# Designing a nanobody against a Gordonibacter LuxR-type protein

A methionine on a target helix offered a flexible, oily side chain amid several acidic neighbours. It belonged to an HTH luxR-type domain-containing protein from Gordonibacter, the target of a 112-residue nanobody. Every verdict on binding here came from predicted structures, and nothing was measured.

Target: MSSKPSGEPKRADTPWRRTCRGIAELYKLSPRETEIFFLIAKGRNAEYVQQKLVISMHTAKTHIANIYHKLGVHSSQEMLSLIEMFREEDIKSQKQD

Starting nanobody: EVQLVESGGGLVQAGGSLRLSCVASGISFLSSAMAWYRQPPGNERDWVATIHGDVTRYADSVKGRFTVSRDNAKNTLYLQMNSLEPEDTATYYCWDYYRNIWGQGTLVTVSS

Numbering runs sequentially along each chain, not by an antibody scheme. In the starting model, that methionine, M85, met the binder's A33, T50 and Y97, while CDR2 reached across to target L26 and Y27. Each step made substitutions in the parent, the best binder so far.

Step 1. R57→N replaced a CDR2 arginine that rested on target L26 and F86 and formed salt bridges with E89 and D90. The variant's predicted grip was looser, and the parent stayed. No reliable pose emerged, but a short, neutral asparagine probably could not replace those charge pairs.

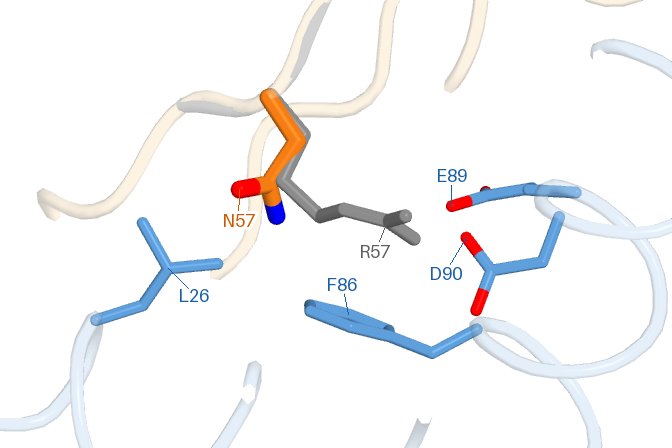
R57→N laid onto the parent's pose, with the old side chain gray, the new one orange and target L26, F86, E89 and D90 blue. Here and below, any dashes link polar atoms that lie close in one sampled model; a bond that most other predictions lack is treated as absent in the text.

Step 2. Y98→F removed the hydroxyl from a CDR3 tyrosine that had no consistent target contact. The substitution was computed to be strongly affinity-enhancing and was kept. F98 nestled against target V73, E78, S81 and L82. Binder H52 gained a hydrogen bond to the target backbone at G72, while binder Y97 lost its own at S81. The hydroxyl had probably been costly to bury in this largely nonpolar pocket.

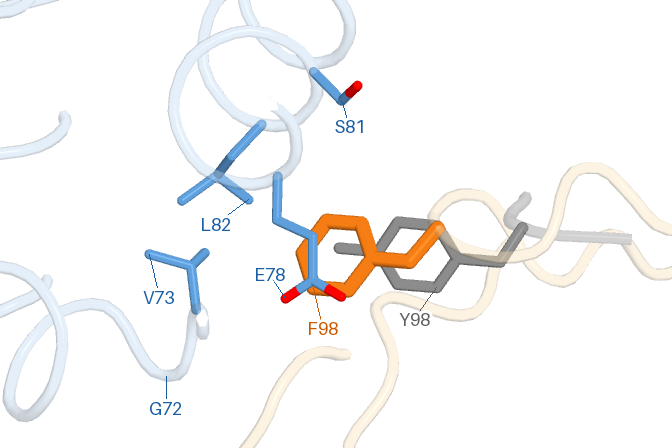
Y98→F with target G72, V73, E78, S81 and L82.

Step 3. Y97→F made the same change next door, where the ring lay against target S81 and M85. The prediction was reduced binding, so tyrosine stayed. F97 kept those contacts and binder R57 touched target L26, but binder F98 lost target V73 and L82, suggesting an unhelpful shift in CDR3.

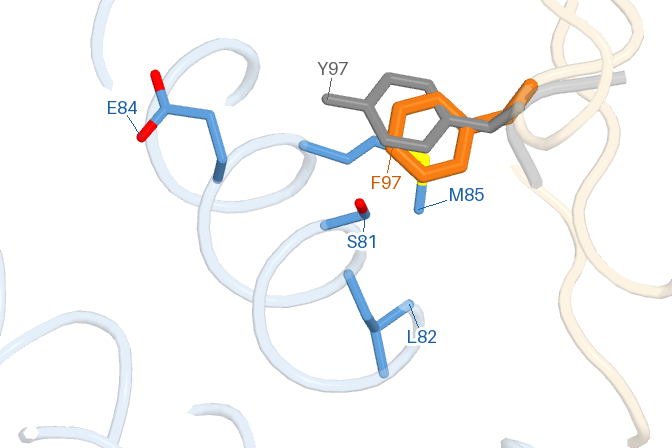
Y97→F with target S81, L82, E84 and M85.

Step 4. R57→I put a hydrophobic side chain in place of the arginine that engaged target F86, E89 and D90. The modelled grip was about as tight as before, and the parent stood. The nanobody took a different pose, with I57 against target Y27 and K28, which may have offset the missing salt bridges.

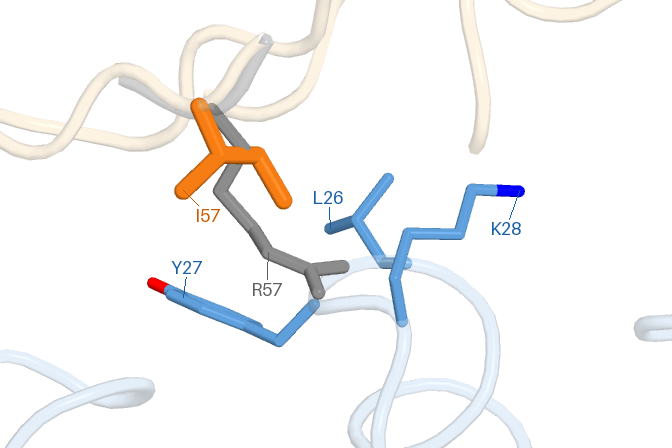
R57→I with target L26, Y27 and K28, the parent laid onto the new pose.

Step 5. V55→T introduced a hydroxyl where CDR2 leaned on target L26 and Y27. It was predicted to be affinity-reducing and was dropped. Threonine only grazed those residues. Since it is shaped much like valine, its polarity was the likely problem.

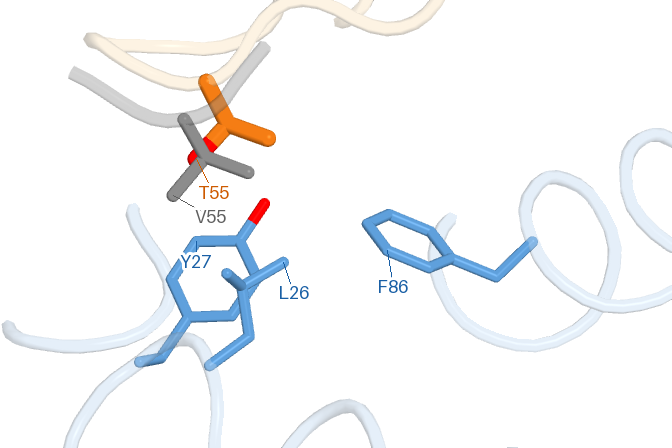
V55→T with target L26, Y27 and F86.

Step 6. G53→R/V55→I changed a CDR2 glycine with no regular partner and the valine on target L26 and Y27. The prediction was enhanced binding, and both were carried forward. R53 hydrogen-bonded to the backbone of target H69 and K70 and lay against G72, while I55 kept valine's partners. The new bonds or fuller hydrophobic packing could have helped, but this step did not separate them.

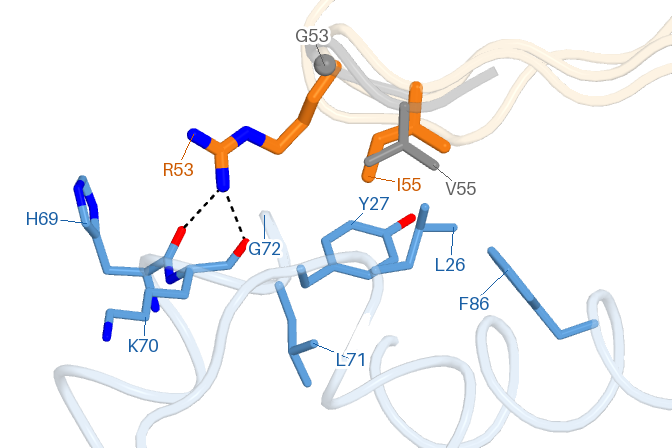
G53→R/V55→I with target L26, Y27, H69, K70 and G72.

Step 7. Y97→K placed a positive charge in CDR3, where the tyrosine now touched only target M85. The predicted grip tightened, and this variant became the parent. K97 lay along target S81 and M85 and formed a salt bridge with E84. Lysine seemed to suit both surfaces, with a hydrocarbon stem for the methionine and a charged tip for the glutamate.

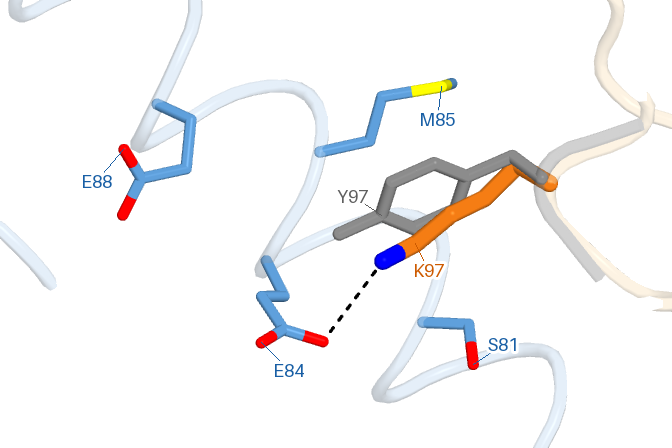
Y97→K with target S81, E84, M85 and E88.

Step 8. S28→T/F29→I altered CDR1 residues that made no lasting contact with the target. The pair was computed to be affinity-neutral and was not kept. The new side chains also stayed off the interface, which probably explained the indifference.

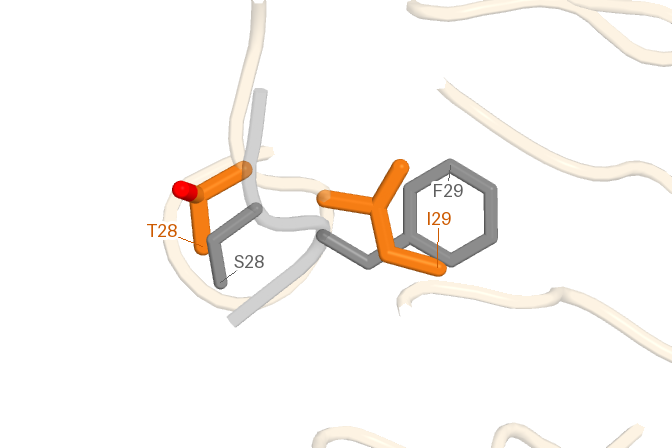
S28→T/F29→I, with no target residue near enough to draw.

Step 9. F98→W enlarged the CDR3 ring seated among target V73, E78, S81 and L82. The prediction was greatly reduced binding, so phenylalanine stayed. Tryptophan held only S81 and L82, and binder K97 lost its salt bridge to target E84. The larger ring probably could not sit in the same pocket without disturbing its neighbour.

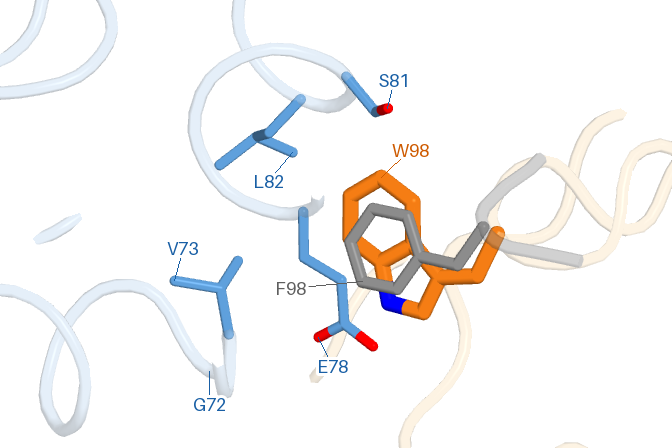
F98→W with target G72, V73, E78, S81 and L82.

Step 10. A59→L lengthened a CDR2 residue with no stable target partner. The modelled grip was essentially unchanged, and the parent remained. Leucine merely brushed target K92, apparently too lightly to matter.

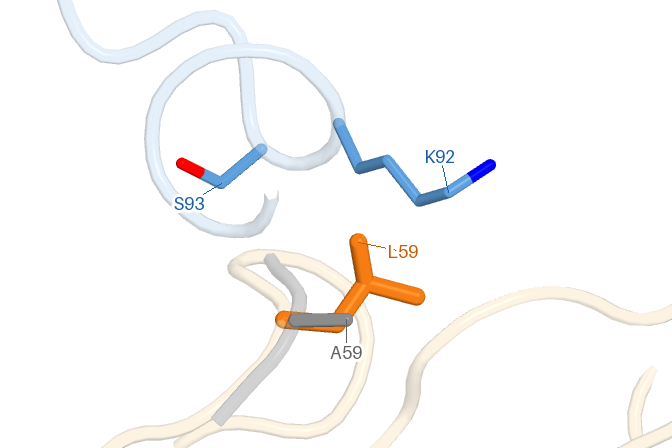
A59→L with target K92 and S93.

Step 11. A33→L added bulk where CDR1 met target M85. It was predicted to be affinity-neutral and was set aside. L33 touched target L82 as well as M85, and binder Y37 and W95 also reached M85. However, binder T50 lost target M85 and binder F98 lost target L82, so gains and losses may have cancelled.

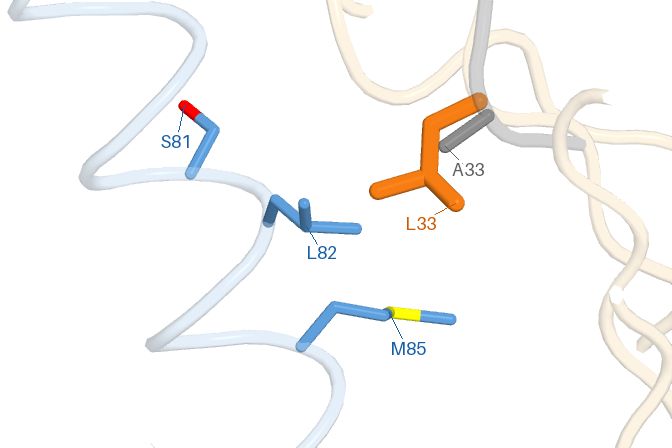
A33→L with target S81, L82 and M85.

Step 12. S31→H/F98→R changed a CDR1 serine that skimmed target G72 and H74, along with the CDR3 ring on V73, E78, S81 and L82. Predicted binding fell sharply, and the pair was discarded. H31 only grazed G72, and R98 found no steady partner. The binder's H52 and K97 lost their bonds to target G72 and E84, although K97 gained a hydrogen bond to target S81 and binder W95 reached target M85. Vacating the pocket was the likeliest cause, though neither substitution was tested alone.

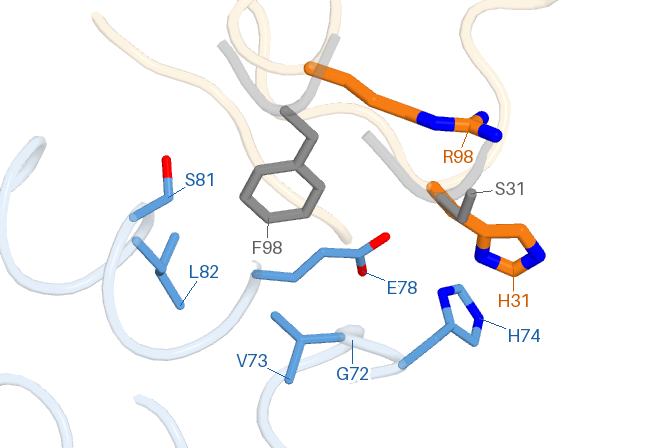
S31→H/F98→R with target G72, V73, H74, E78, S81 and L82.

Step 13. F98→L offered a smaller, aliphatic side chain to the ring's target partners V73, E78, S81 and L82. The computed grip was far looser, and the parent stayed. Leucine missed V73 and E78, and binder H52 lost its bond to the target's G72 backbone. Hydrophobicity apparently was not enough without the ring's reach and flat shape.

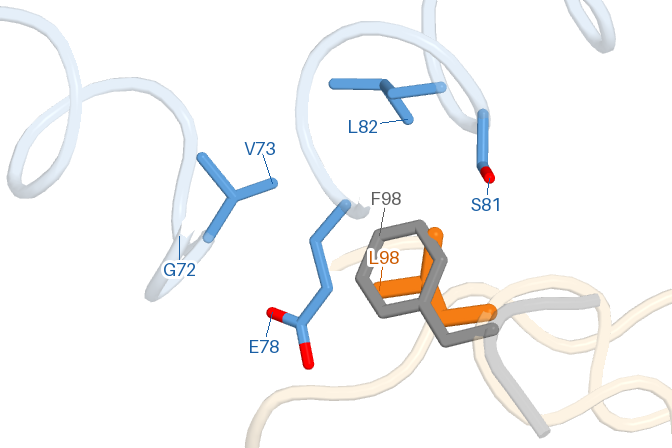
F98→L with target G72, V73, E78, S81 and L82.

Step 14. R53→P removed the CDR2 arginine that touched target G72 and bonded to the backbone of H69 and K70. It was modelled as affinity-neutral, so arginine remained. Proline lightly touched target Y27, L71 and G72. Binder H52 now bonded to target Y27 through its own backbone and gained a bond to the backbone of L71, while binder W95 met target M85. Either these adjustments compensated, or the arginine's bonds had contributed little.

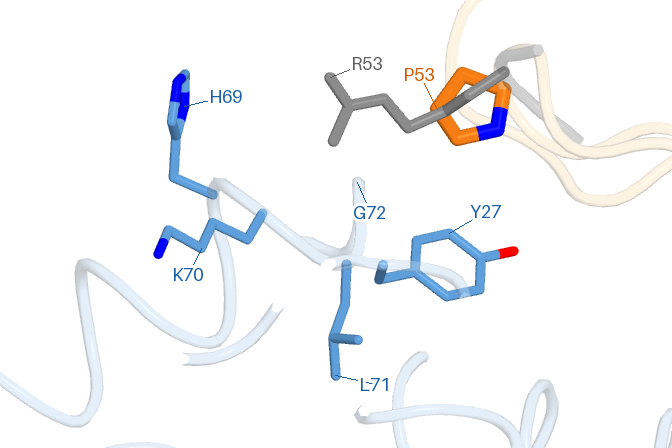
R53→P with target Y27, H69, K70, L71 and G72.

Step 15. I55→F put an aromatic ring where CDR2 rested on target L26 and Y27. The prediction was much weaker binding, and isoleucine stayed. F55 touched the same residues, so the contacts did not explain the loss. The ring may have been too bulky to fit comfortably.

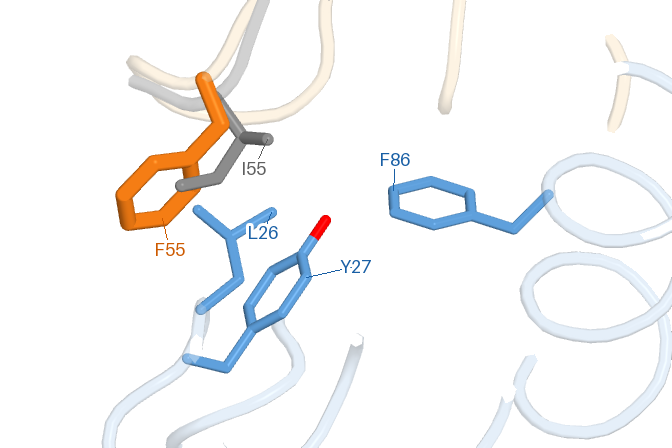
I55→F with target L26, Y27 and F86.

Step 16. F98→Y restored the hydroxyl to the ring among target V73, E78, S81 and L82. The predicted grip was much looser, and the reversal was rejected. Tyrosine kept only E78, supporting the inference from step 2 that the pocket disfavored a polar tip.

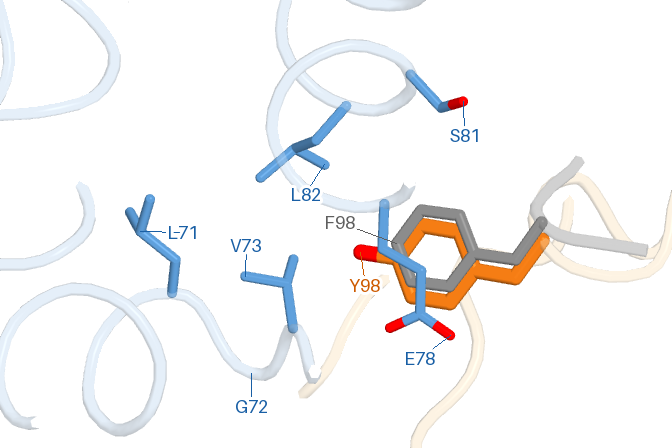
F98→Y with target L71, G72, V73, E78, S81 and L82.

Step 17. L30→I/A33→L combined a CDR1 position off the interface with the alanine on target M85. The pair was computed to be affinity-neutral and was not adopted. I30 found no consistent partner, and the exchange of contacts around target L82 and M85 repeated step 11, suggesting that position 30 added little.

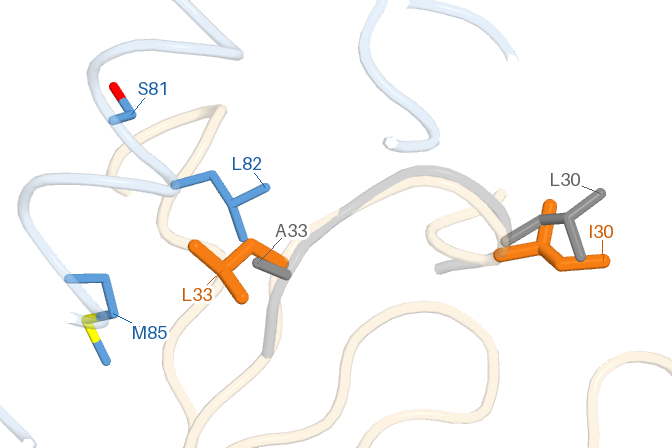
L30→I/A33→L with target S81, L82 and M85.

Step 18. A33→V made a smaller addition to that same alanine against target M85. The prediction was sharply reduced binding, so alanine stayed. V33 still touched M85, but binder F98 lost target L82. Because the larger leucine was tolerated, size alone was an unlikely cause. Valine branches next to the backbone and may have crowded the site without bringing leucine's compensating contacts.

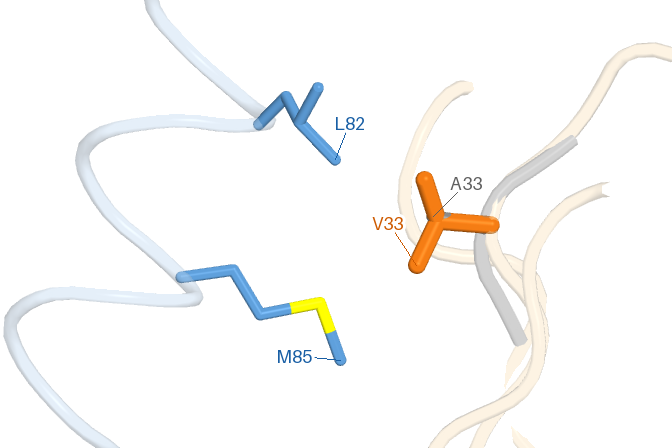
A33→V with target L82 and M85.

The best design was the parent from step 7, carrying G53→R/V55→I/Y97→K/Y98→F. It was predicted to bind far better than the starting nanobody, with a confidently modelled interface.

Final nanobody: EVQLVESGGGLVQAGGSLRLSCVASGISFLSSAMAWYRQPPGNERDWVATIHRDITRYADSVKGRFTVSRDNAKNTLYLQMNSLEPEDTATYYCWDKFRNIWGQGTLVTVSS

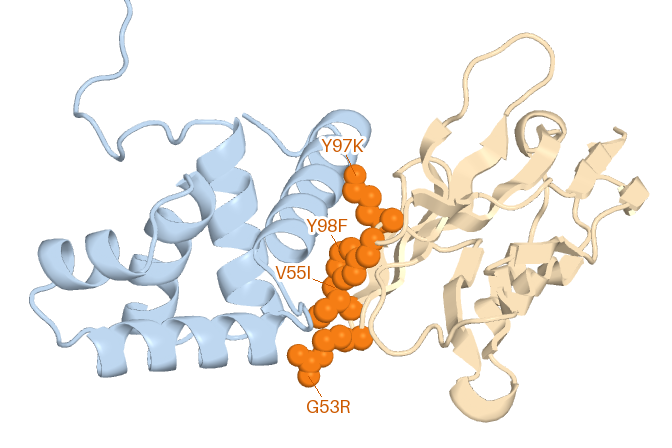
The final complex, with the target pale blue, the binder pale orange and side chains that differ from the start as orange spheres.

Above all, the predictions favored phenylalanine at binder position 98, seated among target V73, E78, S81 and L82. Beside it they favored lysine at 97, lying across target M85 and pairing with E84. Binder position 55 suited a medium aliphatic side chain, isoleucine or valine, against target L26 and Y27. At binder position 33, alanine sufficed and leucine was tolerated.

Polar contacts surrounded this core. Binder R57 paired with target E89 and D90, binder W47 and T50 hydrogen-bonded to E89, and binder H52 bonded to target Y27 and the G72 backbone, although W47, T50 and H52 were never varied. Binder R53 also reached the target backbone, but proline did about as well.

The models argued against tyrosine, tryptophan, leucine and probably arginine at binder position 98, phenylalanine at 97, threonine or phenylalanine at 55, asparagine at 57 and valine at 33. Substitutions at 28, 29, 30 and 59 made little difference. Overall, the predictions favored closely fitted nonpolar side chains, bordered by positive charges within reach of the target's acidic helix.